# Mutating a minibinder against a GIY-YIG nuclease family protein

The target was a GIY-YIG nuclease family protein from Chitinophagaceae.

Target sequence: MTYSVYIVSNFGRTVFYIGVTNDLIRRVREHRKGESKFTSDYKCKFLVYYEDFSDILKAIAREKLLKSWKREWKIAMIRKVNPGLEDLGKGWE

Starting binder: SENEELLEELAEEAKKDPDFQEIKKENPEIFEGSSSERIKLLKIIALFIIRDSKKEGKDPEKIEKFKEEFTKAAKNKNATEEELLEIIRKYLQ

Here is the predicted structure of the unmutated complex.
């Protein structure tokens, strides 16, 4: 079983939401449809980062570490693998 | 070990966060007794979950129910990783 720690952001990339899931494609579709309270309120529909884990405990620990980081640290990490902060979930509608 | 490294990283982030430290002081019994590295990590994660839930404006009644359920299970010296993780999974889903 694969667990993903992921980051979704709004159009302007000013708000970042971090989550963990066992089905990344389904979870991204849910965010696009506004089915999550926080991401709907802040219009965080665009997947800008994810990393996969086999151990759910490590995935949740990673999520909590990232949530504690400053915004600029998160952006720097994302840009190492996604320099344009592009939507990695394009076509997952 | 990887668990020990994760525990150290989360502990360092926790030291920087006054909200986390307040929640830790409010729940001293969660850390009673000896625990494996994975159970120690689960206990720290639970406090981060409470902190994040409060910051995100989640229902205080649901937060308190999670606190009570997790603390009760964690105080049991026979608590298993599976039991504690299930409480976390149920709350996060």
């Amino acid at each position: 079983m694969t667990y993903s720690v992921y980051i979704v952001s709004n159009f302007g990339r000013t708000v970042f939401y971090i989550g963990v899931t066992n089905d990344l494609i389904r979870r991204v579709r849910e965010h696009r449809k506004g089915e999550s309270k926080f991401t709907s309120d802040y219009k965080c529909k665009f997947l800008v980062y994810y990393e996969d884990f086999s151990d759910i405990l490590k995935a949740i620990a990673r999520e909590k570490l990232l949530k504690s980081w400053k915004r600029e640290w998160k952006i720097a990490m994302i840009r190492k693998v996604n320099p344009g902060l592009e939507d990695l979930g394009k076509g997952w509608e | 070990s990887e668990n020990e490294e994760l525990l150290e990283e989360l502990a360092e982030e926790a030291k920087k966060d006054p909200d986390f430290q307040e929640i830790k002081k409010e729940n001293p019994e969660i850390f009673e007794g000896s625990s494996s590295e994975r159970i120690k990590l689960l206990k720290i994660i639970a406090l981060f979950i409470i902190r994040d839930s409060k910051k995100e404006g989640k229902d205080p009644e649901k937060i308190e129910k999670f606190k009570e359920e997790f603390t009760k299970a964690a105080k049991n010296k026979n608590a298993t990783e599976e039991e504690l993780l299930e409480i976390i999974r149920k709350y996060l889903q």

All structures were predicted, and whether a mutation strengthened, weakened or maintained binding was decided by computation, not measurement.

Round 1. F48K+D52T+E56W changed the binder's third helix, where F48 lay against target K64, D52 formed a salt bridge with that lysine, and E56 paired with target K67. Computed binding went down sharply, and the variant could not be placed reliably on the target. Removing two acids and adding a positive charge beside these lysines probably spoiled the charge match.

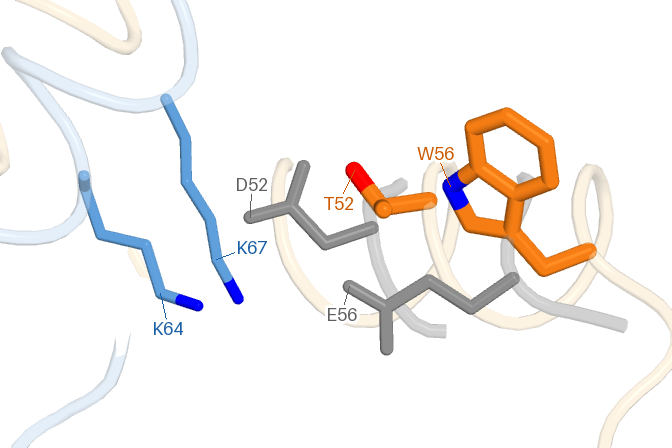
E56W and D52T laid onto the parent's pose, with old side chains in gray, new ones in orange, and target K64 and K67 in blue. These views use one predicted model apiece and draw its polar contacts as dashes; the text follows the consensus of the predictions, so the two can differ.

Round 2. E2Y+R51H replaced a first-helix glutamate that was salt-bridged to target K58 and a third-helix arginine that hydrogen-bonded to target S68. Predicted affinity decreased greatly. No dependable pose emerged; either polar link may have mattered, or the new rings may have fitted poorly.

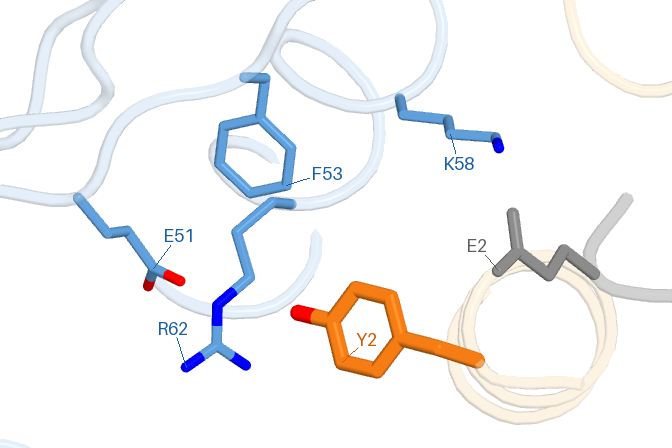
E2Y laid onto the parent's pose, with target E51, F53, K58 and R62.

Round 3. D52S alone altered the aspartate paired with target K64. Computed binding fell steeply, leaving no trustworthy model of the complex. Serine cannot form a salt bridge, so the charge was probably important, and its loss could also account for round 1.

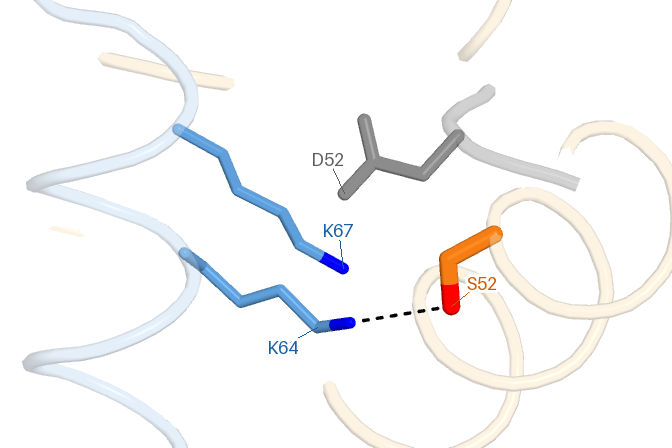
D52S beside target K64 and K67.

Round 4. L10I+F48W+I88F spanned three helices. L10, in the first, rested on target A61, K64 and L65; F48 met target K64; and I88, in the fifth, grazed target I60. Predicted affinity was essentially unchanged, and the parent was kept. I10 retained only target A61, W48 stayed on target K64, and F88 skimmed target I56, L57 and I60. A new hydrogen bond from E56 to target Y17 may have helped offset the lost packing.

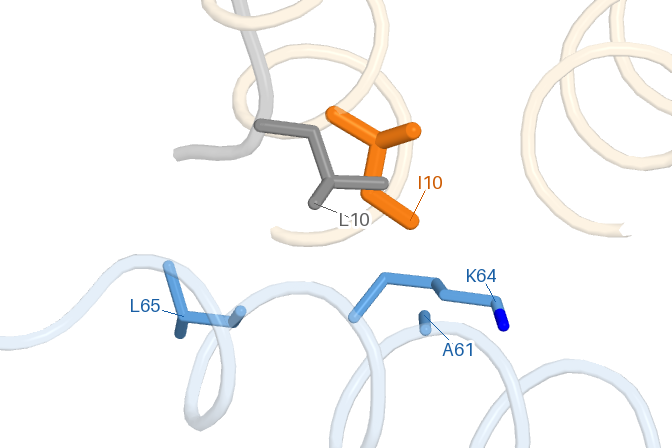
L10I with target A61, K64 and L65.

Round 5. L10F+E13D+F48N changed the two hydrophobic residues contacting target K64, along with the glutamate lying against target S68. A large decrease in predicted affinity followed, and the binder's position became uncertain. Phenylalanine may have crowded the target helix, or the shorter aspartate and asparagine may have covered too little of it.

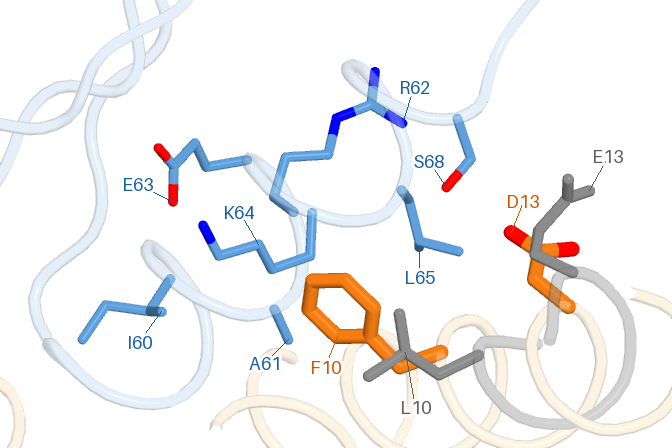
L10F and E13D superimposed on the parent's pose, with target I60 through L65 and S68.

Round 6. L6M replaced a first-helix leucine that sat against target K58 and A61. Computed binding went up, and this variant became the parent. M6 kept both contacts and added target R62, suggesting that its longer, flexible side chain reached farther along the target helix while remaining hydrophobic.

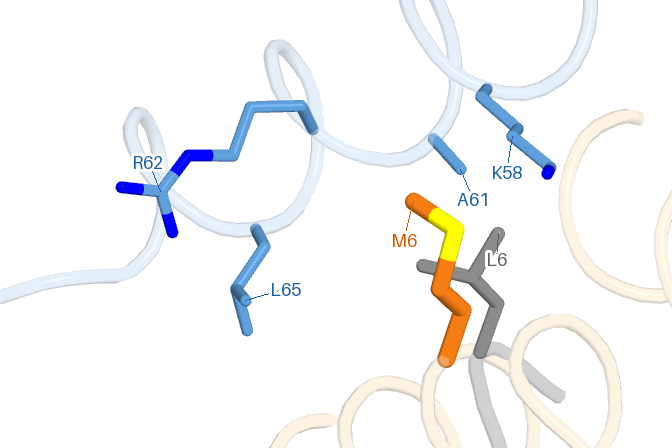
L6M with target K58, A61, R62 and L65.

Round 7. E81L changed a fifth-helix glutamate that only brushed target L57. Predicted affinity decreased markedly, with no reliable pose. So light a contact did not explain the loss.

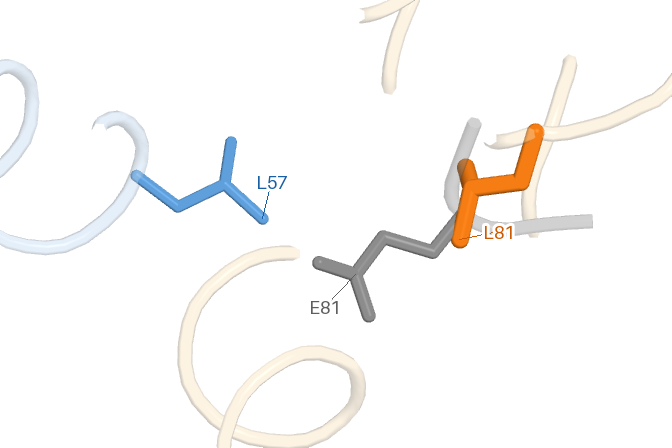
E81L near target L57.

Round 8. E2D shortened the acid that lay against target K58 and paired with its charge. Computed binding held about level, so the parent stayed. D2 hardly reached the lysine, which suggested that this salt bridge was dispensable and that its loss alone was unlikely to explain round 2.

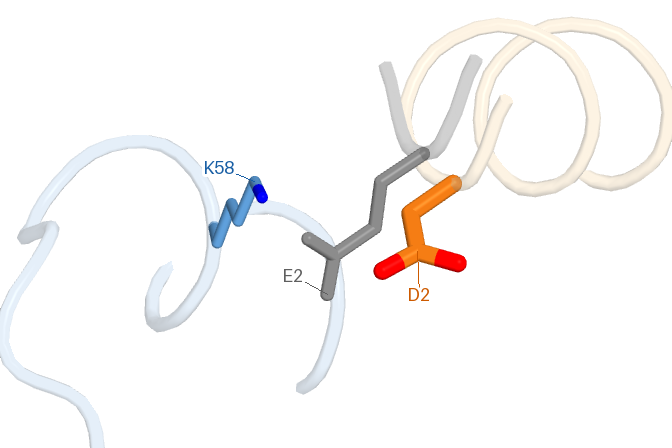
E2D with target K58.

Round 9. L10M+F48L exchanged the leucine on target A61, K64 and L65 and the phenylalanine on target K64. Predicted affinity increased greatly, and both mutations joined L6M in the parent. The new side chains kept the same partners. Elsewhere, N3 gained a hydrogen bond to target K58 and D52 settled against target K67, while the salt bridges from E2 to target K58 and from R38 to target D55 disappeared. Methionine and leucine may have fitted better around the hydrocarbon stem of target K64, but neither could be credited alone.

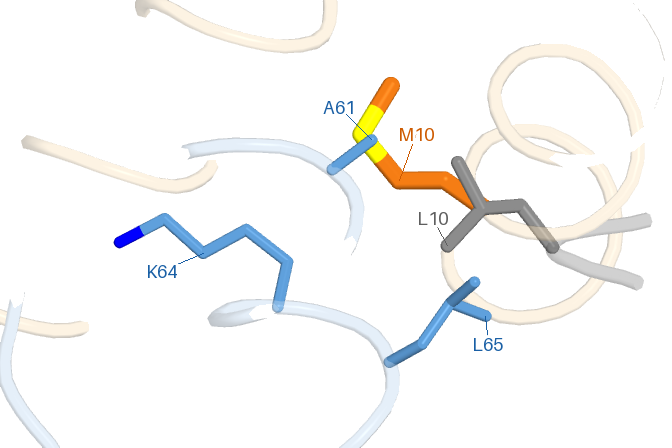
L10M with target A61, K64 and L65.

Round 10. N3L+M10L+E56M restored leucine at position 10, replaced the asparagine bonded to target K58, and changed the glutamate linked to target Y17 and K67. Computed binding went down a long way. L10 touched the same residues as methionine had, but neither L3 nor M56 held a steady contact, and D52 lost its salt bridge to target K67. Separating that lysine from both acids was a plausible cause, although the mutations were not tested individually.

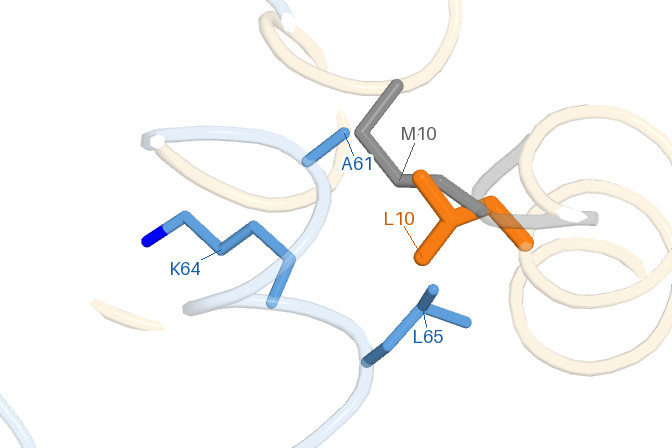
M10L with target A61, K64 and L65.

Round 11. M6S+I49D put polar residues where M6 contacted target A61 and R62 and where I49, in the third helix, grazed target K64. Predicted affinity decreased. The binder shifted, and S6 had no stable partner. D49 formed a salt bridge with target K64 but also approached target E63, so repulsion and lost packing may have outweighed the new pairing.

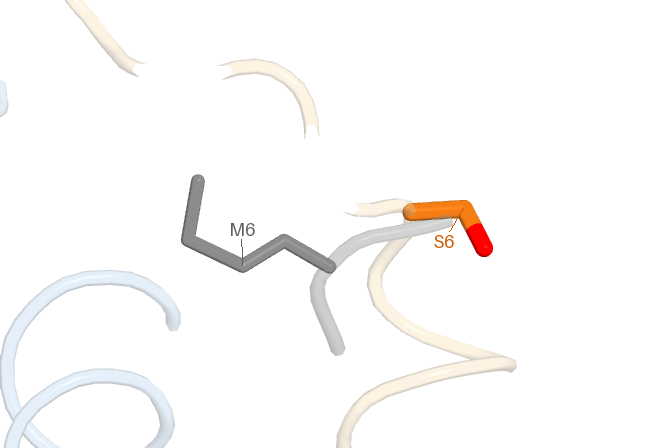
M6S with the parent laid onto the new pose and no target residue near enough to draw.

Round 12. E9D+E13S+L48Y shortened two first-helix glutamates resting on target L65 and enlarged the leucine on target K64. There was a steep drop in computed binding, and no convincing pose. The glutamates' carbon stems may have helped cover target L65, or tyrosine may have been a poor fit.

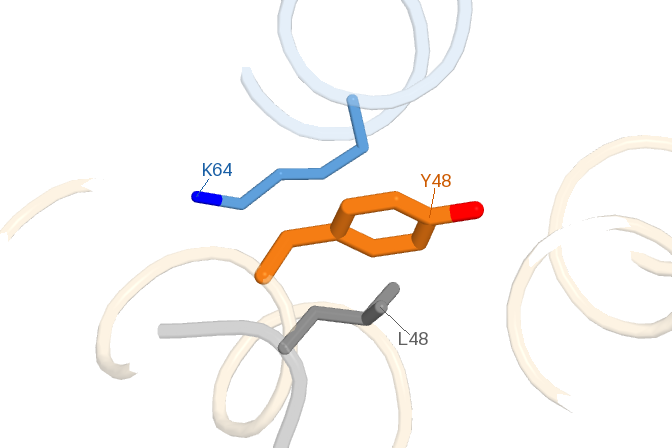
L48Y laid onto the parent's pose beside target K64.

Round 13. L41M+L48Y combined the same mutation next to target K64 with one at a third-helix leucine that had no consistent target contact. Predicted affinity again decreased sharply. M41 reached target L57 and Y48 stayed on target K64, but the bonds from N3 to target K58 and from E56 to target K67 were lost. Tyrosine, shared with round 12, was the likelier culprit. Bulk alone was a doubtful explanation, since tryptophan had been tolerated on an earlier parent.

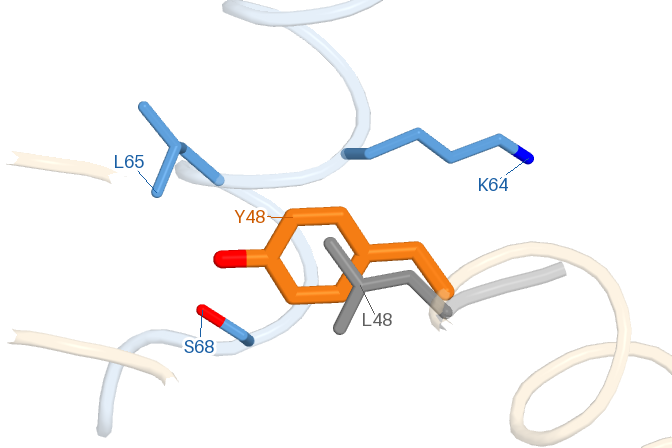
L48Y with target K64, L65 and S68, the parent laid onto the new pose.

Round 14. L42I moved the branch point of a third-helix side chain lying on target L57. Computed binding went down heavily. I42 still touched that leucine, but N3 lost its hydrogen bond, M6 left target R62, and M10 left target L65. Branching nearer the backbone may have altered how the first helix sat.

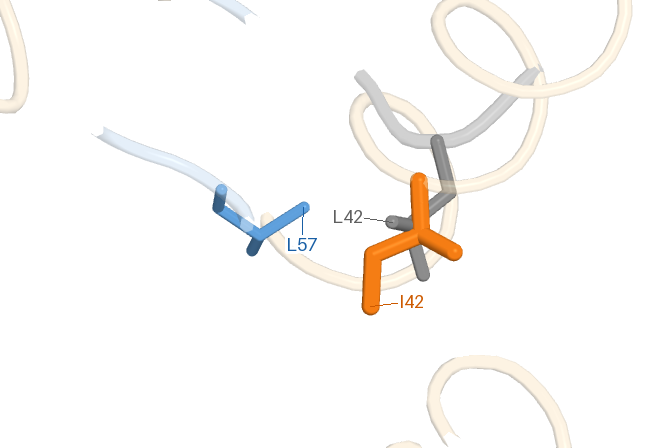
L42I against target L57.

Round 15. I49Q placed an amide where isoleucine lightly touched target K64. The result was a large decrease in predicted affinity. Q49 made equally slight contact, while N3 came away from target K58 and M6 from target R62. Together with round 11, this hinted that a hydrophobic residue here helped seat the binder.

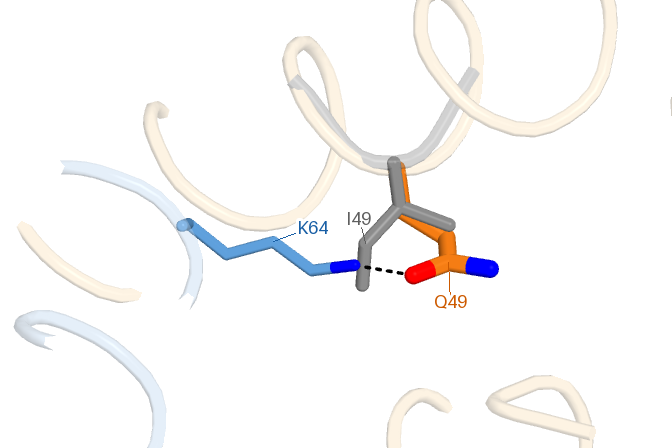
I49Q near target K64, with the parent superimposed on the new pose.

Round 16. N3L+I49M+K77E changed the asparagine bonded to target K58, the isoleucine grazing target K64, and a loop lysine without a steady target contact. Computed binding went up, and all three mutations were kept. L3 nestled against target L57 and K58, E2 regained its salt bridge, and L92 picked up target I56. M49 remained marginal and E77 had no lasting partner. Added hydrophobic packing was a plausible reason, but L3 had found no steady contact in round 10, so the credit belonged to the combination.

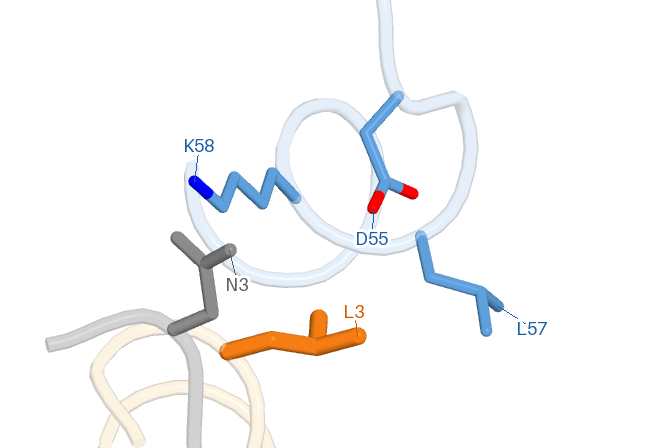
N3L with target D55, L57 and K58.

The best design came from round 16 and carried N3L+L6M+L10M+F48L+I49M+K77E. Its predicted affinity was far above that of the start, and its interface was modelled with confidence.

Final binder: SELEEMLEEMAEEAKKDPDFQEIKKENPEIFEGSSSERIKLLKIIALLMIRDSKKEGKDPEKIEKFKEEFTKAAKNENATEEELLEIIRKYLQ

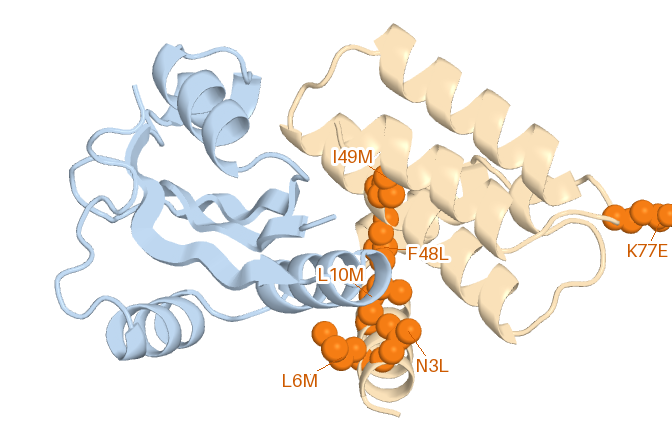
The whole final complex, with the target in pale blue, the binder in pale orange, and side chains that differ from the start as orange spheres.

The predictions favored hydrophobic cover along the target helix from I56 to L65. In the binder's first helix, that meant leucine at 3 against target L57 and K58, and flexible methionines at 6 and 10 around target A61, with E9 lying on target L65. The third helix set L42, I45 and L48 on target L57, I60 and K64, respectively. From the fifth, L85 met target L57, L92 covered target V20, I56 and I60, and R89 hydrogen-bonded to target Y3, though these positions were never varied.

Beside that patch, the predictions favored acids: D52 for target K64 and K67 and, on less direct evidence, E56 for target K67 and Y17. They argued against neutralizing D52, putting a polar residue at 49, or using isoleucine at 42 or leucine at 81. Serine at 6 and tyrosine, lysine or asparagine at 48 also looked best avoided, although each was tried only alongside other mutations.